Scientist: The target is the Cupin 2 conserved barrel domain-containing protein from Fusarium.

Target sequence: MADQQLPAPKRFITGHDYDGKAIFDTQLSDEMPTKILTNYNFRLGYVTRGIPVDLTGNSDIKAYQSYITEPPGLVLHGGSILRFVDFPPGEGDMHRTLSIDYGVVLEGEMKLVLDSGESRVLRRGDVAVQRGTMHQWVNLDQEKWARMMFVLQESKPITVSSSGEELKEELGGLGDEVRPST

Starting binder: SYKRELRRLLRQAARAAESGGLSAEEALELVEELRRAWFKVQREARPYRERAAARRAAGESAEEHEEYLEEVKEAVKELRRIFRELQRVIDGI

Co-folded model of the target and the binder:
């Protein structure tokens, strides 16, 4: 029941042959590297460095390959991360990243709880755009796993208007399992 | 309680990891068993959190509920440590 995980999704990467025709990449597995955490399964779908992204010579693929054996933190400085997250029933960790996060619910329903106490329930297809906010994801289902996909892009530091204080990355309990962003 | 069951499983998993004889498949099985136990603890803890919040809002003592929740926090710290160890085995490092 609670241990009946969702089937692992595949991720397909494309590229070009010597003549510039579009092809599928065959160097990398279609299965994303998975890290099993106490409250999540994290899957590293892709990374990029820089904007605009340099696709020549497979430089982006090589960057991504370097993280397969040593996963990055939640945010890649100077870049972006595509991450799939499977959520068992229950609560995730309250945390903040210095990023803009595009998150979509692919399976099940997820509650987004902010440190103000405000919350929203997102159903399949609903999107959260998070702007460096302290938050917690909660799977309210007592038996079924849920799935979200995220793209995180590094943000500049956030200054609180009233105090001048700079908001920081705060990993909470995730910091026991995930390294700080670099 | 499910908290005691989780702690018992954590001790078993720690001993297995320390022995150095786990295969990746065995480590994965332990992770899944520990997670199932953790899910049960989370369900058990939810009414404790709700009752503690209600008693605090009413100006009443919530010490019994908060003691339980603190023990759950300690258990999850150990669980996370064990998951890191088991994940290394699963990854083959």
């Amino acid at each position: 029941m609670a241990d009946q995980q969702l089937p692992a999704p595949k991720r397909f990467i494309t590229g070009h042959d010597y003549d510039g025709k579009a092809i599928f990449d065959t160097q990398l597995s279609d299965e994303m590297p998975t890290k099993i955490l106490t409250n999540y399964n994290f899957r590293l779908g892709y990374v990029t460095r820089g904007i605009p992204v340099d696709l020549t010579g497979n430089s982006d693929i090589k960057a991504y390959q370097s993280y397969i054996t040593e996963p990055p933190g939640l945010v890649l400085h100077g870049g972006s991360i595509l991450r799939f997250v499977d959520f068992p029933p229950g609560e995730g960790d309250m945390h903040r990243t210095l990023s803009i996060d595009y998150g979509v619910v692919l399976e099940g329903e997820m509650k987004l709880v902010l440190d103000s106490g405000e919350s929203r329930v997102l159903r399949r297809g609903d999107v959260a755009v998070q702007r460096g906010t302290m938050h917690q994801w909660v799977n309210l289902d007592q038996e079924k796993w849920a799935r979200m996909m995220f793209v995180l892009q590094e943000s500049k530091p956030i200054t609180v208007s009233s105090s001048g204080e700079e908001l920081k990355e705060e990993l909470g309990g995730l910091g026991d399992e995930v390294r700080p962003s670099t | 309680s499910y908290k005691r069951e989780l702690r018992r499983l954590l001790r078993q998993a720690a001993r297995a990891a320390e022995s150095g004889g786990l295969s990746a498949e065995e480590a994965l099985e332990l992770v899944e068993e520990l997670r199932r136990a953790w899910f049960k603890v989370q369900r058990e803890a939810r009414p404790y959190r709700e009752r503690a919040a209600a008693r605090r809002a009413a100006g009443e003592s919530a010490e019994e509920h908060e003691e339980y929740l603190e023990e759950v926090k300690e258990a999850v710290k150990e669980l996370r440590r064990i998951f890191r160890e088991l994940q290394r085995v699963i990854d083959g490092i």

All structures and effects on binding here come from a prediction model, not from laboratory measurement.

What does R to D at binder position 80, in helix 3, do?

Colleague: It is predicted to be severely damaging. R80 forms salt bridges with the target's D93 and E177 and hydrogen bonds with T38 and the G173 backbone. The variant has no reliable placement, plausibly because a short, negative side chain cannot replace arginine in this acidic patch.

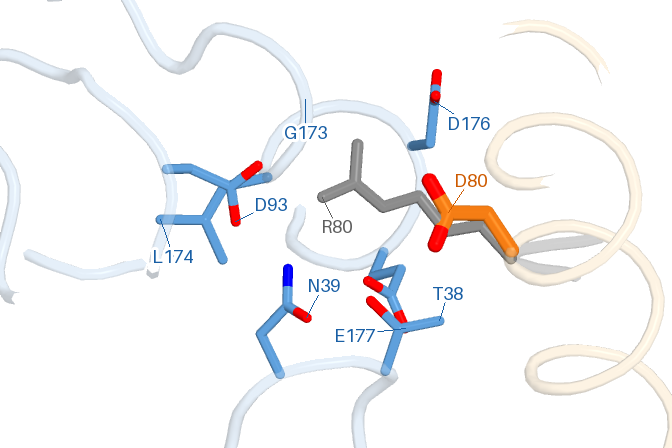
R to D at position 80, overlaid on the earlier pose near D93 and E177, with the old side chain gray, the new orange and target residues blue. Here and below, any dashes link polar atoms that lie close in one sampled model; only those that persist from model to model count as bonds in the text.

Scientist: How about R to I at position 35, R to Y at 36 and F to W at 83?

Colleague: Computed binding goes down sharply. In helix 2, R35 hydrogen bonds to the target's N41 and R36 pairs with its D3, while F83 in helix 3 rests against target L37 and T38. The new arrangement is uncertain, and no single change can be blamed.

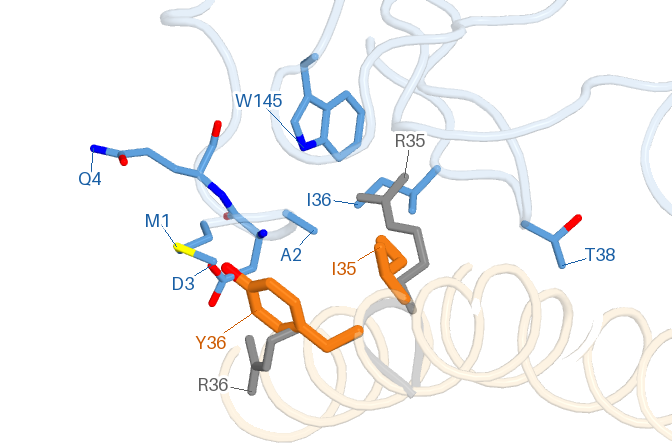
R to I at position 35 and R to Y at 36, overlaid on the earlier pose near target D3 and W145.

Scientist: And R to V at position 35, R to K at 49 and R to N at 84?

Colleague: That ranks far lower, with no dependable pose. Valine cannot reproduce R35's hydrogen bond, though R49's salt bridge to target E91 and R84's bond to the target's D176 backbone are also at stake.

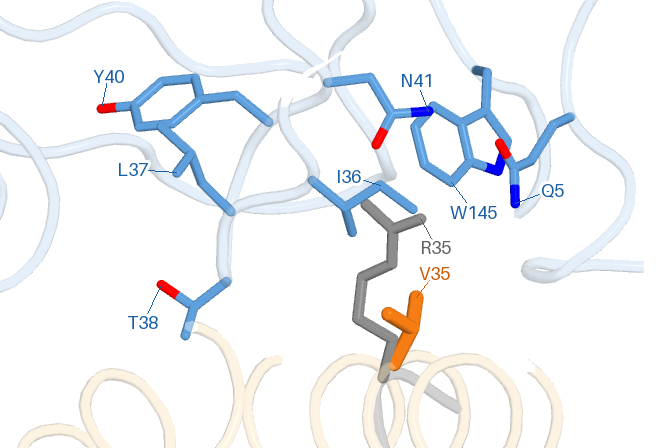
R to V at position 35, overlaid on the earlier pose near target N41 and W145.

Scientist: Take F to W at position 39, R to S at 80 and I to R at 90.

Colleague: The design ranks lower, and its docking is unclear. F39, in helix 2, lies against target A2, P88 and W145, while I90 has no stable contact. Losing R80's salt bridges is a plausible cause, though it is not isolated.

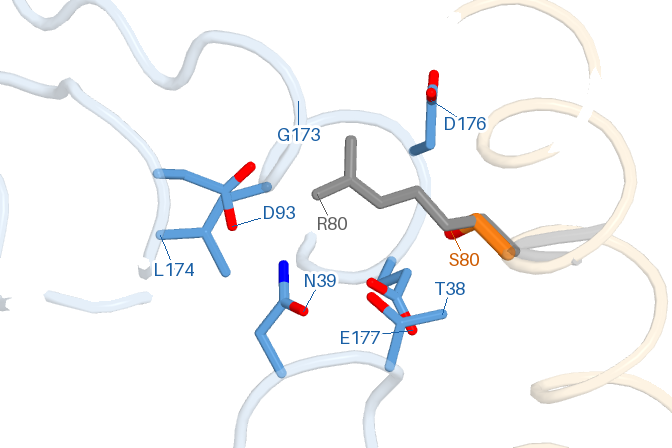
R to S at position 80, overlaid on the earlier pose near target D93 and E177.

Scientist: What about E to D at position 32, R to Y at 84 and Q to M at 87?

Colleague: These are predicted to be tolerated, with about the same rank, so the reference stays. Hydrogen bonds to target Q5 and the backbones of D176 and I36 disappear, while the new methionine nestles against I36. Those bonds may be dispensable, or new contacts may offset their loss.

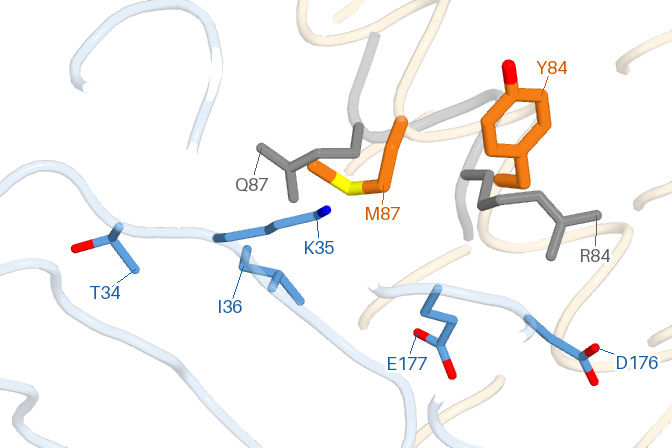
Q to M at position 87 and R to Y at 84, with target I36 and D176.

Scientist: Suppose we have R to F at position 46 and R to Y at 49.

Colleague: Computed binding goes down. In helix 2, R46 only grazes target Q142, but R49 pairs with target E91. The aromatic replacements have no trustworthy placement, and the loss of positive charge near E91 may be responsible.

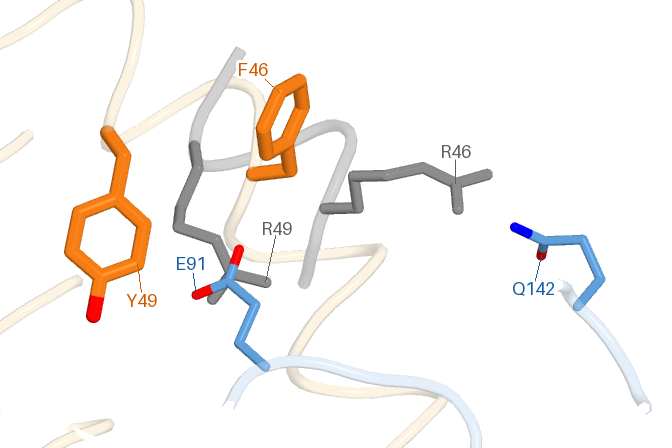
R to F at position 46 and R to Y at 49, with target E91 and Q142.

Scientist: What happens with F to V at position 39?

Colleague: It is predicted to be strongly advantageous and becomes the reference. Valine gives up target A2 and W145, keeps P88 and gains P89, while the binder's Q42 now meets target G90. I infer that a compact hydrophobic group lets the helix settle against this proline loop better than a bulky ring does.

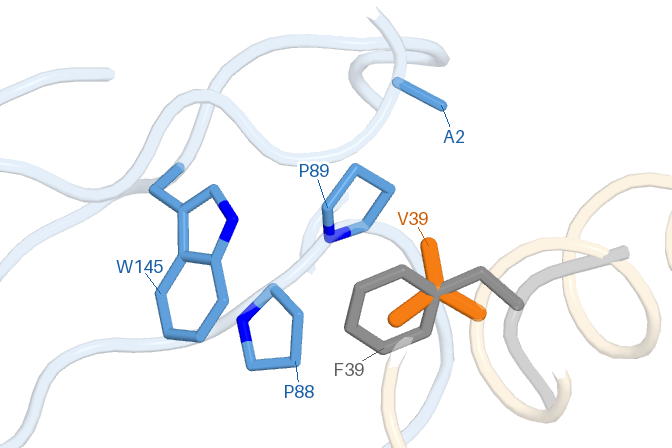
F to V at position 39, with target A2, P88, P89 and W145.

Scientist: From there, V to L at position 31 and V to I at 39?

Colleague: That ranks higher, and both carry forward. The partners are unchanged: target I36 for position 31 in helix 2, and the two prolines for 39. Slightly larger hydrophobic groups may fill the space better, but I cannot divide the credit.

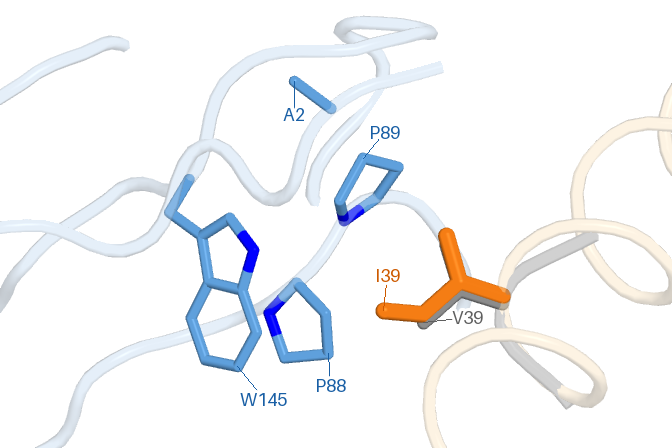
V to I at position 39, with target P88 and P89.

Scientist: Then I to M at position 39 and K to Y at 40?

Colleague: The pair is predicted to be damaging. Methionine still touches the prolines, and tyrosine hydrogen bonds to the backbone of target M1, whereas K40 has no lasting partner. The contacts don't explain the drop.

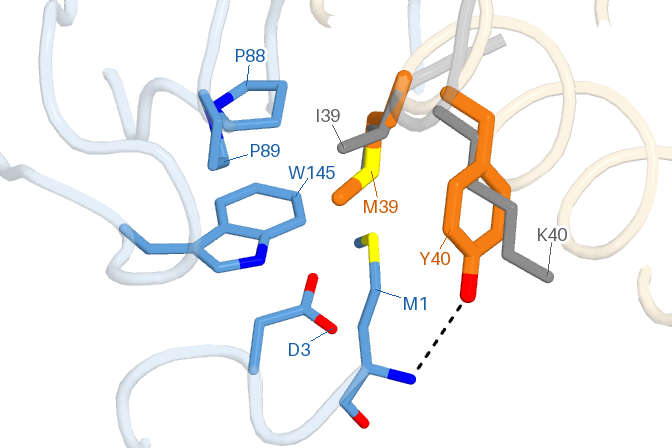
I to M at position 39 and K to Y at 40, with target M1, P88 and P89.

Scientist: Consider R to V at position 35, R to H at 43 and R to N at 49.

Colleague: Computed binding goes down steeply, with no settled pose. In the reference, R35 bonds to target N41 and the L37 and Y40 backbones, R43 to the target's Q142 backbone, and R49 pairs with E91. The shorter replacements probably cannot sustain that network.

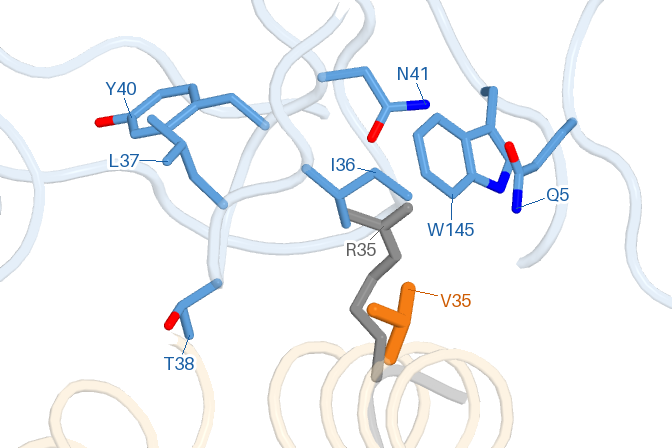
R to V at position 35, overlaid on the earlier pose near target L37, Y40 and N41.

Scientist: And W to R at position 38, in helix 2?

Colleague: It ranks far lower. Arginine, like tryptophan, touches target T38 and hydrogen bonds to N39, and the binder's R49 loses some contact with E91. That hardly explains so large a fall, though the rigid ring may supply a fit that a flexible, charged chain cannot.

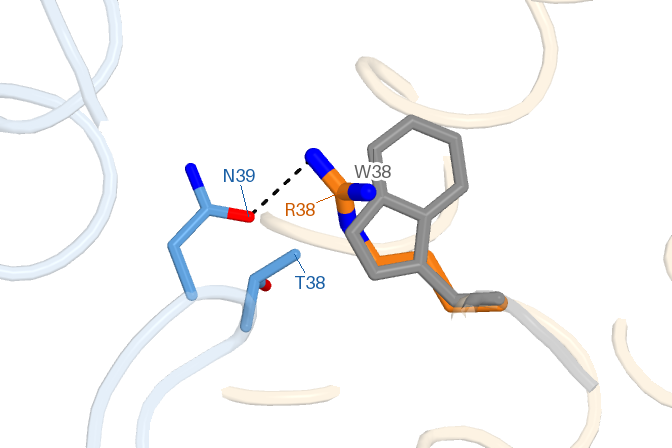
W to R at position 38, with target T38 and N39.

Scientist: What of R to Y at position 36 with R to Q at 49?

Colleague: They are predicted to be very damaging, and the binder shifts. Tyrosine loses arginine's contact with target D3, and glutamine leaves target E91, merely brushing T34. The binder's I39 also parts from P88, suggesting that one or both arginines help position the helix.

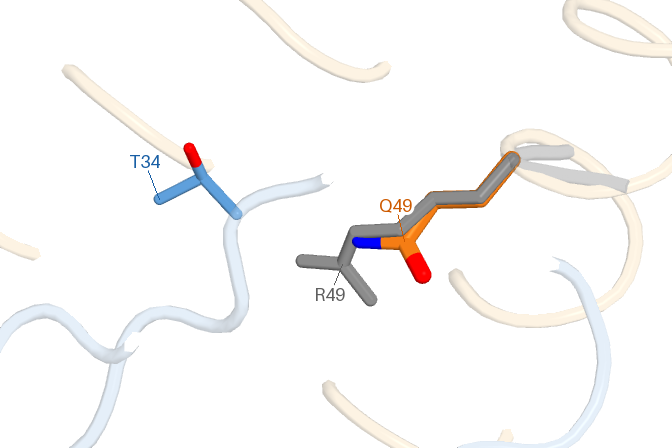
R to Q at position 49 near target T34, with the old binder overlaid on the new pose.

Scientist: How do R to M at position 36 and R to T at 80 fare?

Colleague: Much lower in rank, and without a credible pose. R36 lies against target D3, and R80 bridges to D93 and E177. Neutral replacements cannot form salt bridges, which fits the earlier results at 80, although both changes may contribute.

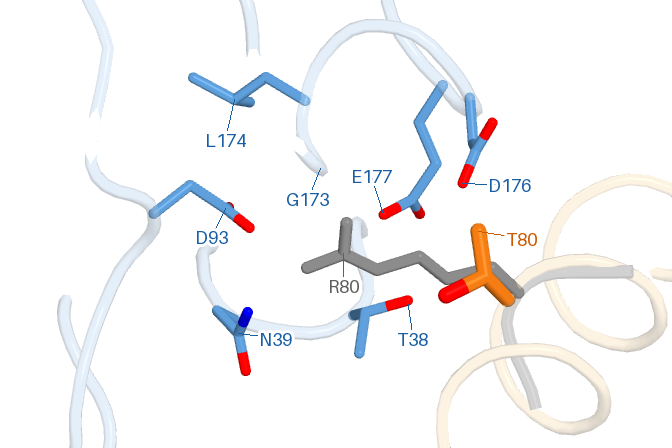
R to T at position 80, with target D93, G173 and E177.

Scientist: What does Q to D at position 42, in helix 2, give?

Colleague: Computed binding goes down greatly. Q42 touches target G90 and hydrogen bonds to the E91 backbone. Aspartate's placement is unresolved, but it is shorter, cannot donate a side-chain hydrogen bond and may be repelled by E91.

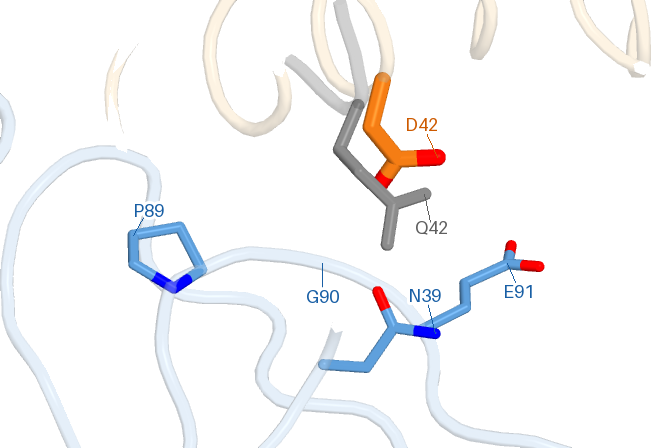
Q to D at position 42, with target G90 and E91.

Scientist: And Q to K at position 42, K to E at 73 and Q to G at 87?

Colleague: This ranks higher and becomes the reference. Lysine hydrogen bonds to target N39 and the P89 and E91 backbones. The binder's R46 leaves target L140 for a salt bridge with E91, while R49 loses contact there. In helix 3, position 73 has no steady partner before or after, and glycine gives up Q87's bond to the I36 backbone. A long, positive donor at 42 plausibly helps, but its effect is not isolated.

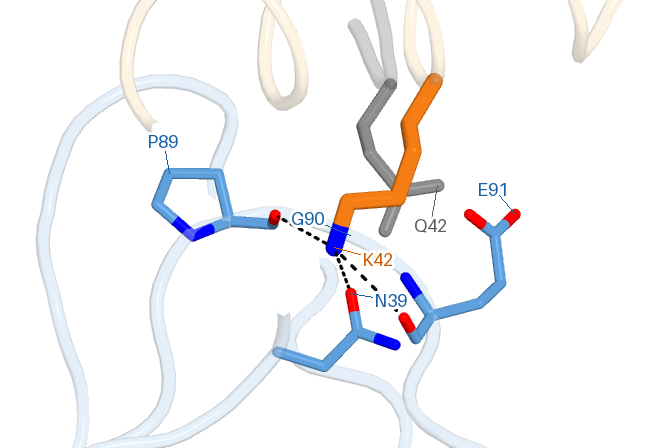
Q to K at position 42, with target N39, P89 and E91.

Scientist: Which design is best overall?

Colleague: That last one, which ranks far above the start and has a confidently predicted interface. It carries L31, I39, K42, E73 and G87.

Final binder: SYKRELRRLLRQAARAAESGGLSAEEALELLEELRRAWIKVKREARPYRERAAARRAAGESAEEHEEYLEEVEEAVKELRRIFRELGRVIDGI

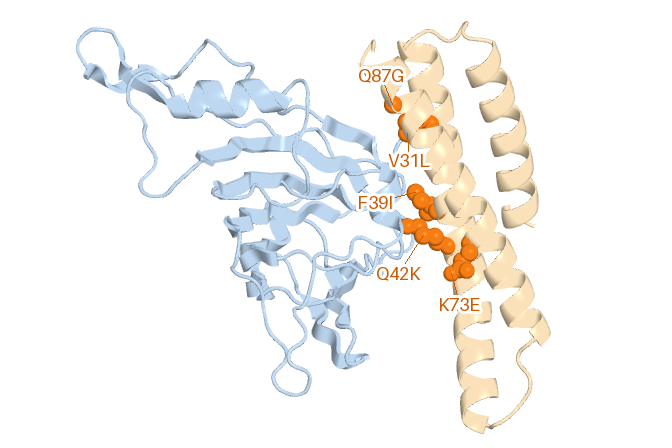
The final complex, with the target pale blue, the binder pale orange and side chains that differ from the start as orange spheres.

Scientist: So what does this target want from a binder?

Colleague: The predictions favor hydrophobic contacts surrounded by long, positive hydrogen-bond donors. On helix 2, that means leucine at 31 against target I36, tryptophan at 38 beside N39, and compact, branched isoleucine or valine at 39 against P88 and P89. It also means R35 reaching target N41 and the neighboring backbone, lysine or glutamine at 42, and an arginine near E91. On helix 3, R80 engages target D93 and E177, while L79 and F83 rest on the stretch around T38.

Binder positions 32, 84 and 87 appear more forgiving. The predictions argue against aspartate at 42 or 80, arginine at 38 and a bulky ring at 39. They also favor keeping the arginines at 35, 36, 43 and 49, though those are only ever changed in combination.